Scientist: The target is an HTH dtxR-type domain-containing protein from Thermoprotei: MEKHVLTVTIDLNALAHRLIGSKKQYIRPQELAYELSISVRSAGKLLSRLAKMGYVEKWSKNLYRIKH

The starting nanobody, numbered sequentially like the target, is: QVQLQESGGGLVQAGGSLRLSCAASGNISSLYTIGWYRQAPGKERELVASIVGRNGIVYADSVKGRFTISRDNAKNTVYLQMNSLKPEDTAVYYCAASNRVTVTPSGDVTDVIDYWGQGTQVTVSS

Predicted complex (target, then binder):
Amino acid sequence: MEKHVLTVTIDLNALAHRLIGSKKQYIRPQELAYELSISVRSAGKLLSRLAKMGYVEKWSKNLYRIKH
Amino acid sequence: QVQLQESGGGLVQAGGSLRLSCAASGNISSLYTIGWYRQAPGKERELVASIVGRNGIVYADSVKGRFTISRDNAKNTVYLQMNSLKPEDTAVYYCAASNRVTVTPSGDVTDVIDYWGQGTQVTVSS
């Protein structure tokens, strides 16, 4: 397998502020992946991290509630 | 700018306890991830414990049940209580603060440490 992969750096506080400022009540990993141009797996791990930080909560499988 | 100042390291016998302190100063947001890393001789630096944002606490598997991380927001200080110390815990312990992560295509999410303390030596003798 080729190892030509892209690694990105993300500011978690900036991302959290963007989500809260968006007025969305929910977000899916697929939506975040599209916005950030990253894999769905990575987006899911980011949302899990944001949940540990208190910015979102896992609402159901593949759905996170944004805490306002 | 953020400055991190560790204290509390030293020499202790196996089974003993130490409490490390990390005083943070400067413009540190309560949203930073703050925690402890350690580096033993000949090994890579590894996460020991961290406070992630408002609600999260993470421990390395090797220290769960023995170490406790806590925060005093009024003093802007993070503590690591280390109990039941083992010789394998011997390392330089670093306080670290982060608000960024790297994301790999495989889905690994790793903290990018924005600020490091100078380190404090913990030595656990047999």

Every structure and binding outcome here is predicted, not measured.

Judge the nanobody mutant with arginine 54 to alanine, threonine 102 to arginine and aspartate 111 to asparagine: does binding drop?

Colleague: No, predicted binding climbs sharply, making this the reference. In CDR2, Arg54 only grazes the target, whereas Ala54 forms a backbone hydrogen bond with target Lys52. In CDR3, Arg102 rests against target Thr7, Asn111 replaces a salt bridge to target Arg49 with a hydrogen bond, and Asn99 gains bonds to target Asp11 and Asn13. No single mutation can take the credit.

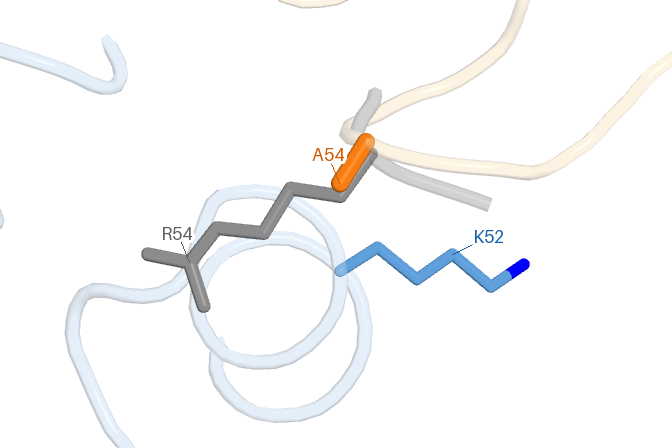
Arginine 54 (old, gray) to alanine (new, orange), beside Lys52 (target, blue). Throughout, dashed lines are the polar contacts of just the one model drawn; the text goes by what most predictions agree on, which may be fewer bonds.

Scientist: Would leucine 31 to phenylalanine bind better or worse than the reference?

Colleague: Better, by prediction, so it carries forward. Either CDR1 residue only brushes target Met53. Binder Gly107 gains a backbone bond to target Arg41, but the local contacts don't explain the improvement.

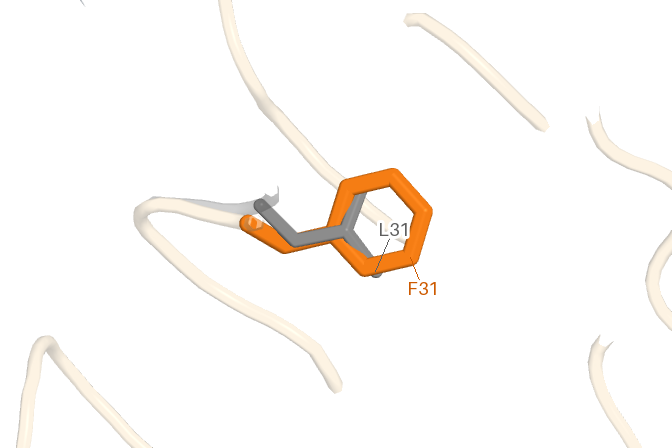
Leucine 31 to phenylalanine, with no target residue close enough to draw.

Scientist: Is it true that tyrosine 32 to phenylalanine with valine 52 to isoleucine leaves binding unaffected?

Colleague: No, predicted binding drops steeply. Binder Tyr32 lies against target Leu12, Arg49, Lys52 and Met53; phenylalanine loses Lys52 while reaching Asn13, Leu50 and Tyr55. Binder position 52 stays peripheral. The missing hydroxyl may matter, though it isn't tested alone.

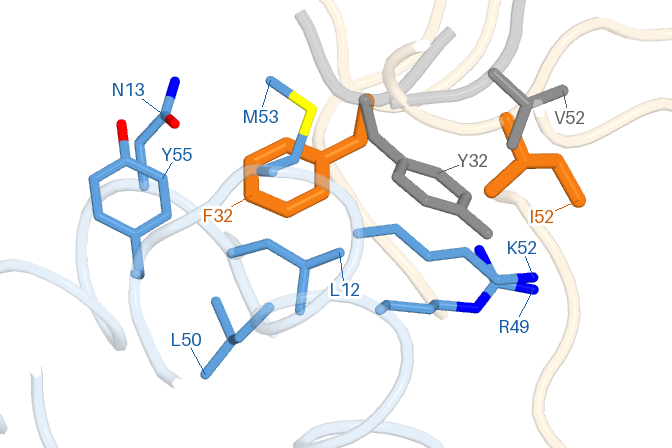
Tyrosine 32 to phenylalanine and valine 52 to isoleucine, near target Leu12, Arg49, Lys52 and Met53.

Scientist: Would arginine 102 to lysine with valine 103 to tyrosine be worth keeping?

Colleague: No, predicted binding declines severely. Binder Val103 pairs backbones with target Val8 and touches Ile38. Tyrosine might crowd that spot, but the mutant cannot be placed reliably, so its contacts are unknown.

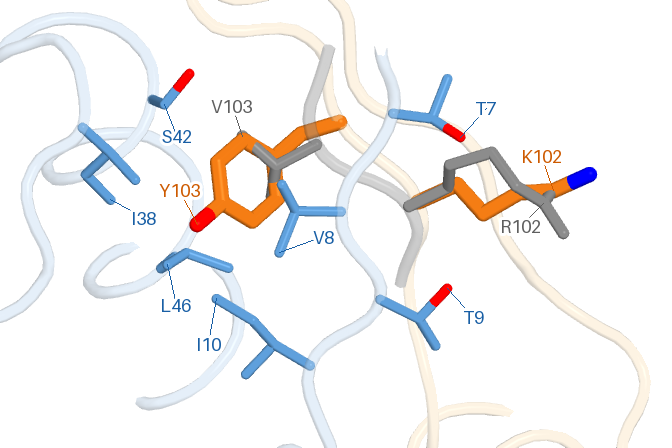
Arginine 102 to lysine and valine 103 to tyrosine, near target Thr7, Val8 and Ile38.

Scientist: I'm worried arginine 102 to leucine with glycine 107 to arginine might wreck binding. Should I be?

Colleague: Yes, it is predicted to worsen. Leu102 still touches target Thr7. Arg107 leans on target Ser39 and Arg41, trading a backbone bond to Arg41 for one to Lys45. Positive charge may be unwelcome beside these basic residues.

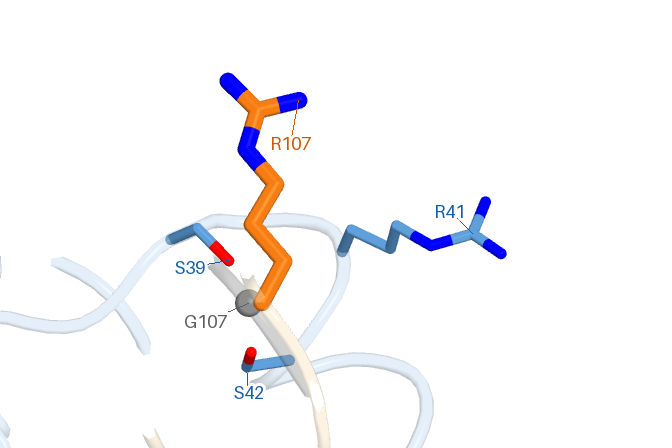
Glycine 107 to arginine, beside target Ser39, Arg41 and Ser42.

Scientist: Judge asparagine 99 to leucine, serine 106 to threonine and glycine 107 to threonine together: does binding drop?

Colleague: Yes, it drops in the model. Leu99 touches target Asp11 and Asn13 but loses the hydrogen bonds to Leu12 and Asn13. Thr106 lets go of target Arg41, and binder Val109 loses its backbone bond to target Arg49. Thr107's added packing apparently doesn't compensate.

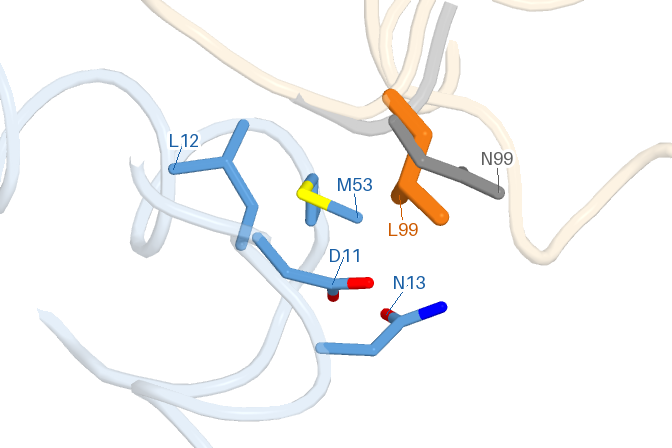
Asparagine 99 to leucine, near target Asp11, Leu12 and Asn13.

Scientist: Would threonine 104 to asparagine bind better or worse?

Colleague: Neither; the prediction is about the same, and the reference stands. Asn104 sits more closely against target Thr7, and binder Asp108 gains a salt bridge to target Lys45, without evident benefit.

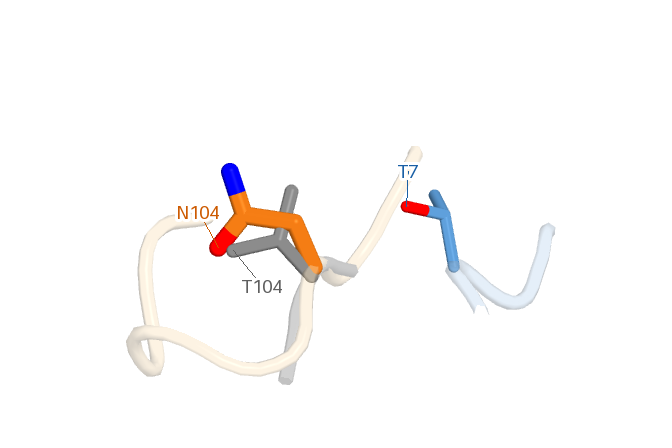
Threonine 104 to asparagine, beside target Thr7.

Scientist: Would phenylalanine 31 to leucine with aspartate 108 to glycine leave binding unaffected?

Colleague: No, expected binding falls sharply. This undoes the helpful Phe31 and removes the carboxylate that pairs with target Arg41. Binder Gly107 also loses its bond to that arginine. Both mutations plausibly contribute.

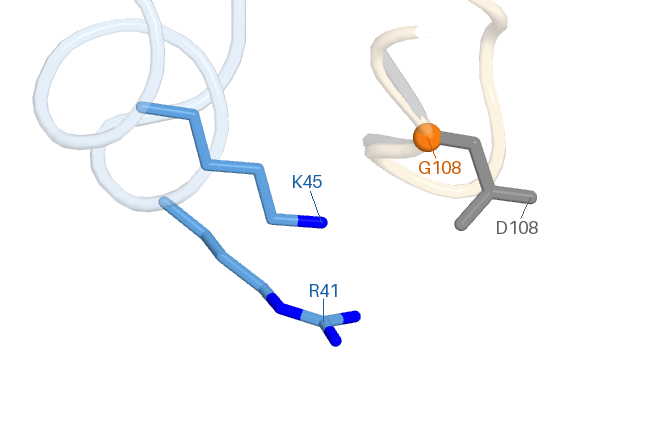
Aspartate 108 to glycine, near target Arg41 and Lys45.

Scientist: If phenylalanine 31 to aspartate and valine 101 to threonine were adopted, would they be worth keeping?

Colleague: No, predicted binding declines greatly, and no dependable pose emerges. Binder Val101 pairs backbones with target Ile10 and nestles against Leu12. A hydroxyl may suit that nonpolar contact poorly, although Asp31 could also be responsible.

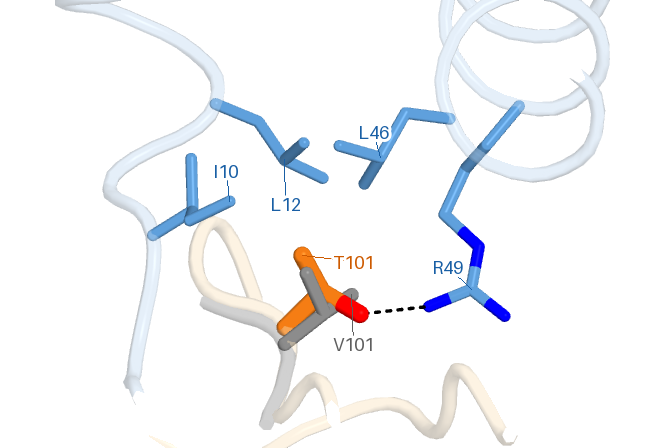
Valine 101 to threonine, among target Ile10, Leu12, Leu46 and Arg49.

Scientist: Should I worry about serine 30 to histidine with tyrosine 32 to tryptophan?

Colleague: Yes, binding is predicted to worsen greatly. His30 keeps the backbone bond to target Asn13, but Trp32 loses target Lys52. Binder Asn99 and Asn111 lose their bonds to target Asn13 and Arg49, respectively. Perhaps the larger ring disturbs its neighbours.

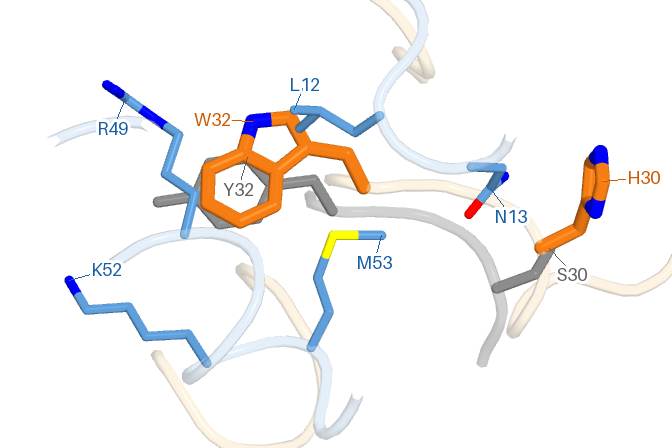
Serine 30 to histidine and tyrosine 32 to tryptophan, near target Asn13, Arg49 and Lys52.

Scientist: Judge glycine 53 to asparagine with aspartate 108 to glutamate: does binding drop?

Colleague: Yes, heavily, in the prediction. Glu108 keeps the charge yet loses the salt bridge to target Arg41, suggesting that length matters. Asn53 only skims the target, while neighbouring Ala54 loses its backbone bond to target Lys52. Either loss could hurt.

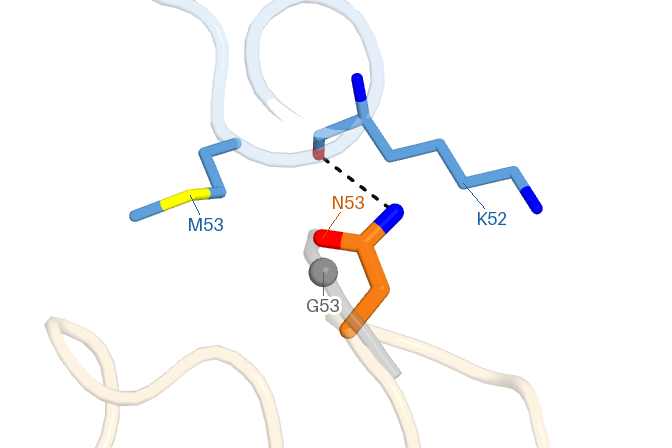
Glycine 53 to asparagine, beside target Lys52 and Met53.

Scientist: Would serine 30 to glycine with glycine 107 to aspartate bind better or worse?

Colleague: About the same, by prediction, so the reference stays. Gly30 retains the backbone bond to target Asn13. Asp107 hydrogen-bonds to target Ser39 and Ser42, but binder Asp108 loses its bridge to target Arg41, possibly cancelling the gain.

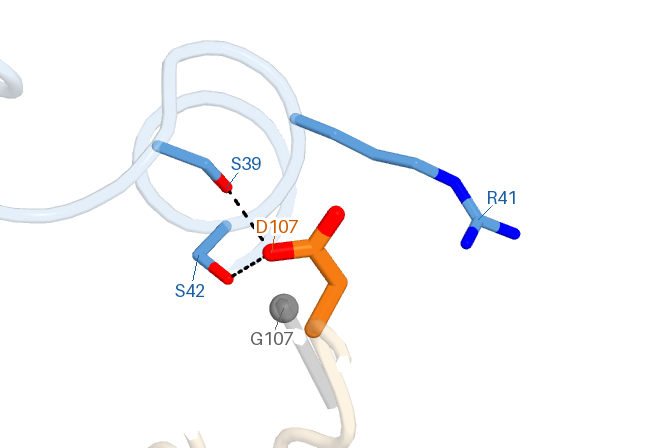
Glycine 107 to aspartate, beside target Ser39, Arg41 and Ser42.

Scientist: Is it true that glycine 107 to leucine leaves binding unaffected?

Colleague: No, computed binding plunges. Leu107 touches target Ser39 and keeps the backbone bond to Ser42, but loses the one to Arg41. A bulky, greasy side chain seems ill suited to this polar patch.

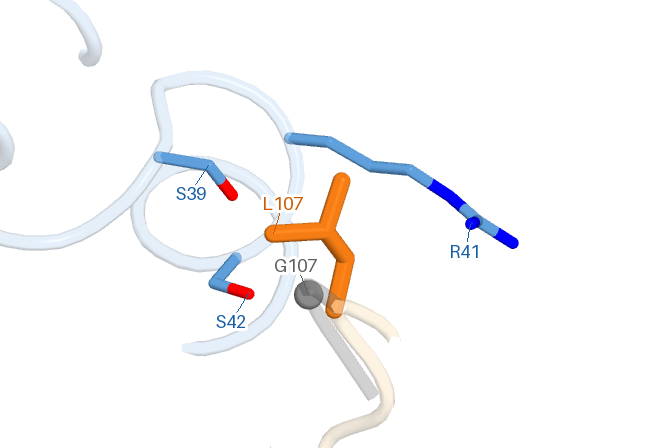
Glycine 107 to leucine, beside target Ser39, Arg41 and Ser42.

Scientist: Would threonine 104 to tyrosine be worth keeping?

Colleague: Yes, predicted binding improves, and this becomes the reference. Tyr104 settles against target Thr7, and binder Asp108 gains a bridge to target Lys45. Asparagine makes those same contacts without benefit, so the ring's broader surface may be the difference.

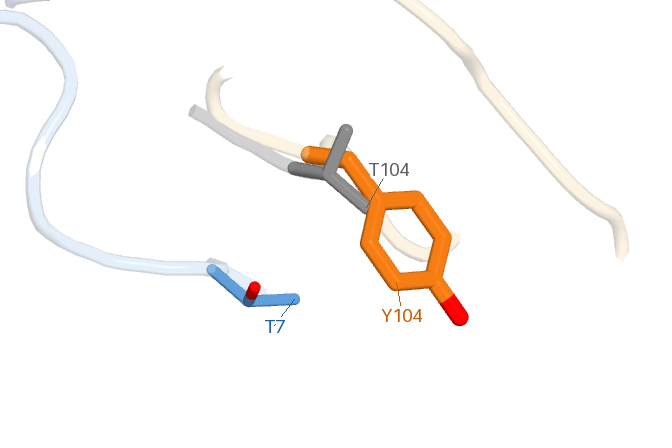
Threonine 104 to tyrosine, beside target Thr7.

Scientist: I'm worried alanine 54 to asparagine might wreck binding. Should I be?

Colleague: No, it seems to leave predicted binding alone, and alanine stays. Asn54 adds packing and a hydrogen bond with target Met53. Both residues make the backbone bond to target Lys52, which may be what counts.

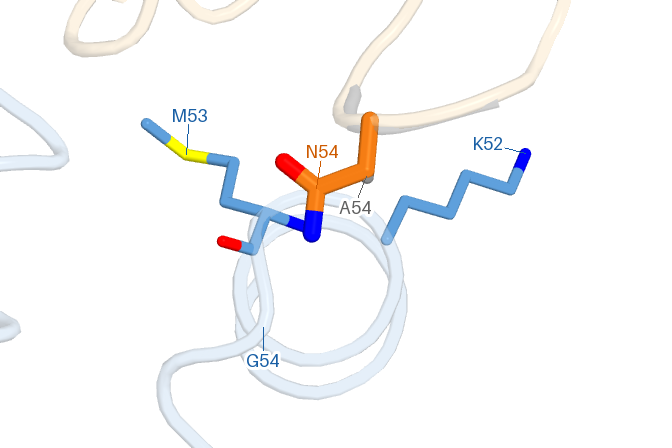
Alanine 54 to asparagine, beside target Lys52, Met53 and Gly54.

Scientist: Judge tyrosine 32 to arginine: does binding drop?

Colleague: Yes, a large drop is predicted. Arg32 keeps target Leu12 and Met53 but loses Arg49, perhaps through charge repulsion. Binder Val109 also loses that arginine, and binder Asp108 its bridge to target Arg41.

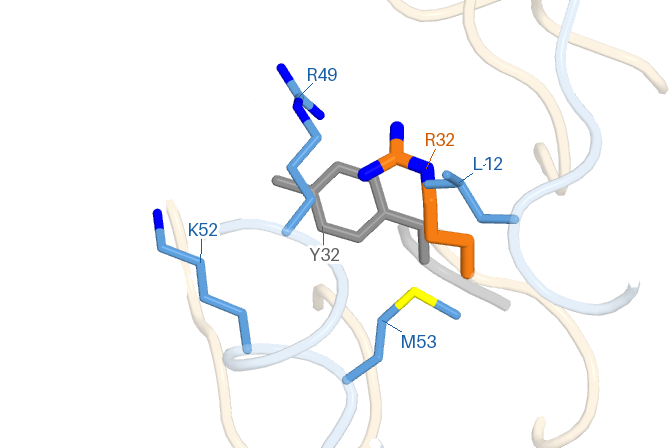
Tyrosine 32 to arginine, among target Leu12, Arg49, Lys52 and Met53.

Scientist: Would arginine 102 to asparagine with proline 105 to arginine bind better or worse?

Colleague: Better, the model says, and both are kept. Asn102 touches target Leu6 and hydrogen-bonds to Thr9. Where proline only packs, Arg105 bonds through its backbone to target Val5 and Thr7. Binder Val103 gains a backbone bond to target Thr7, and binder Tyr104 shifts to target His4. Proline lacks a backbone NH, so replacing it may extend the strand pairing, though neither mutation is tested alone.

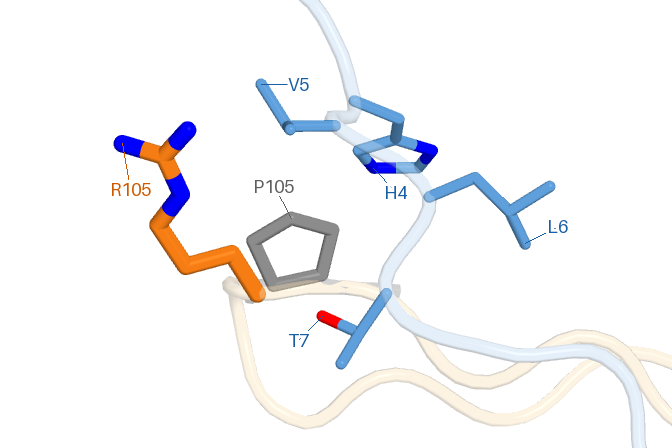
Proline 105 to arginine, beside target His4, Val5, Leu6 and Thr7.

Scientist: Which design is best overall?

Colleague: That one, with a confidently modelled interface and far better predicted binding than the start. It carries Phe31, Ala54, Asn102, Tyr104, Arg105 and Asn111: QVQLQESGGGLVQAGGSLRLSCAASGNISSFYTIGWYRQAPGKERELVASIVGANGIVYADSVKGRFTISRDNAKNTVYLQMNSLKPEDTAVYYCAASNRVNVYRSGDVTNVIDYWGQGTQVTVSS

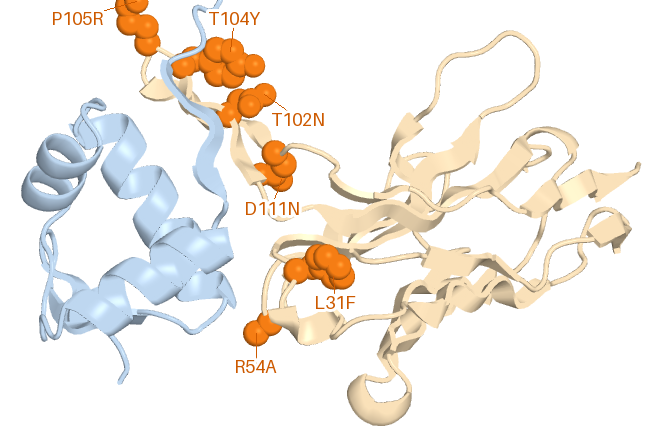
The final complex, target pale blue and binder pale orange, with side chains that differ from the start as orange spheres.

Scientist: What does this target want from a binder?

Colleague: The predictions favor CDR3 residues 99 to 105 pairing backbones with the target from Val5 to Leu12. Along that binder stretch they favor hydrogen-bonding asparagines at 99 and 102, compact valines at 101 and 103, tyrosine at 104 and probably a free backbone NH at 105. Binder Gly107, Asp108, Val109 and Asn111 meet the target's basic helix, with the short acid bridging target Arg41 and Lys45. Elsewhere on the binder, they favor Phe31, Tyr32 and a backbone bond from position 54.

They disfavor arginine at 32 and leucine at 107. Less certainly, since the mutations come in combinations, they argue against other aromatics at 32, leucine at 99, polarity at 101, bulk at 103 and replacing Asp108. Extra contacts alone do not ensure better predicted binding.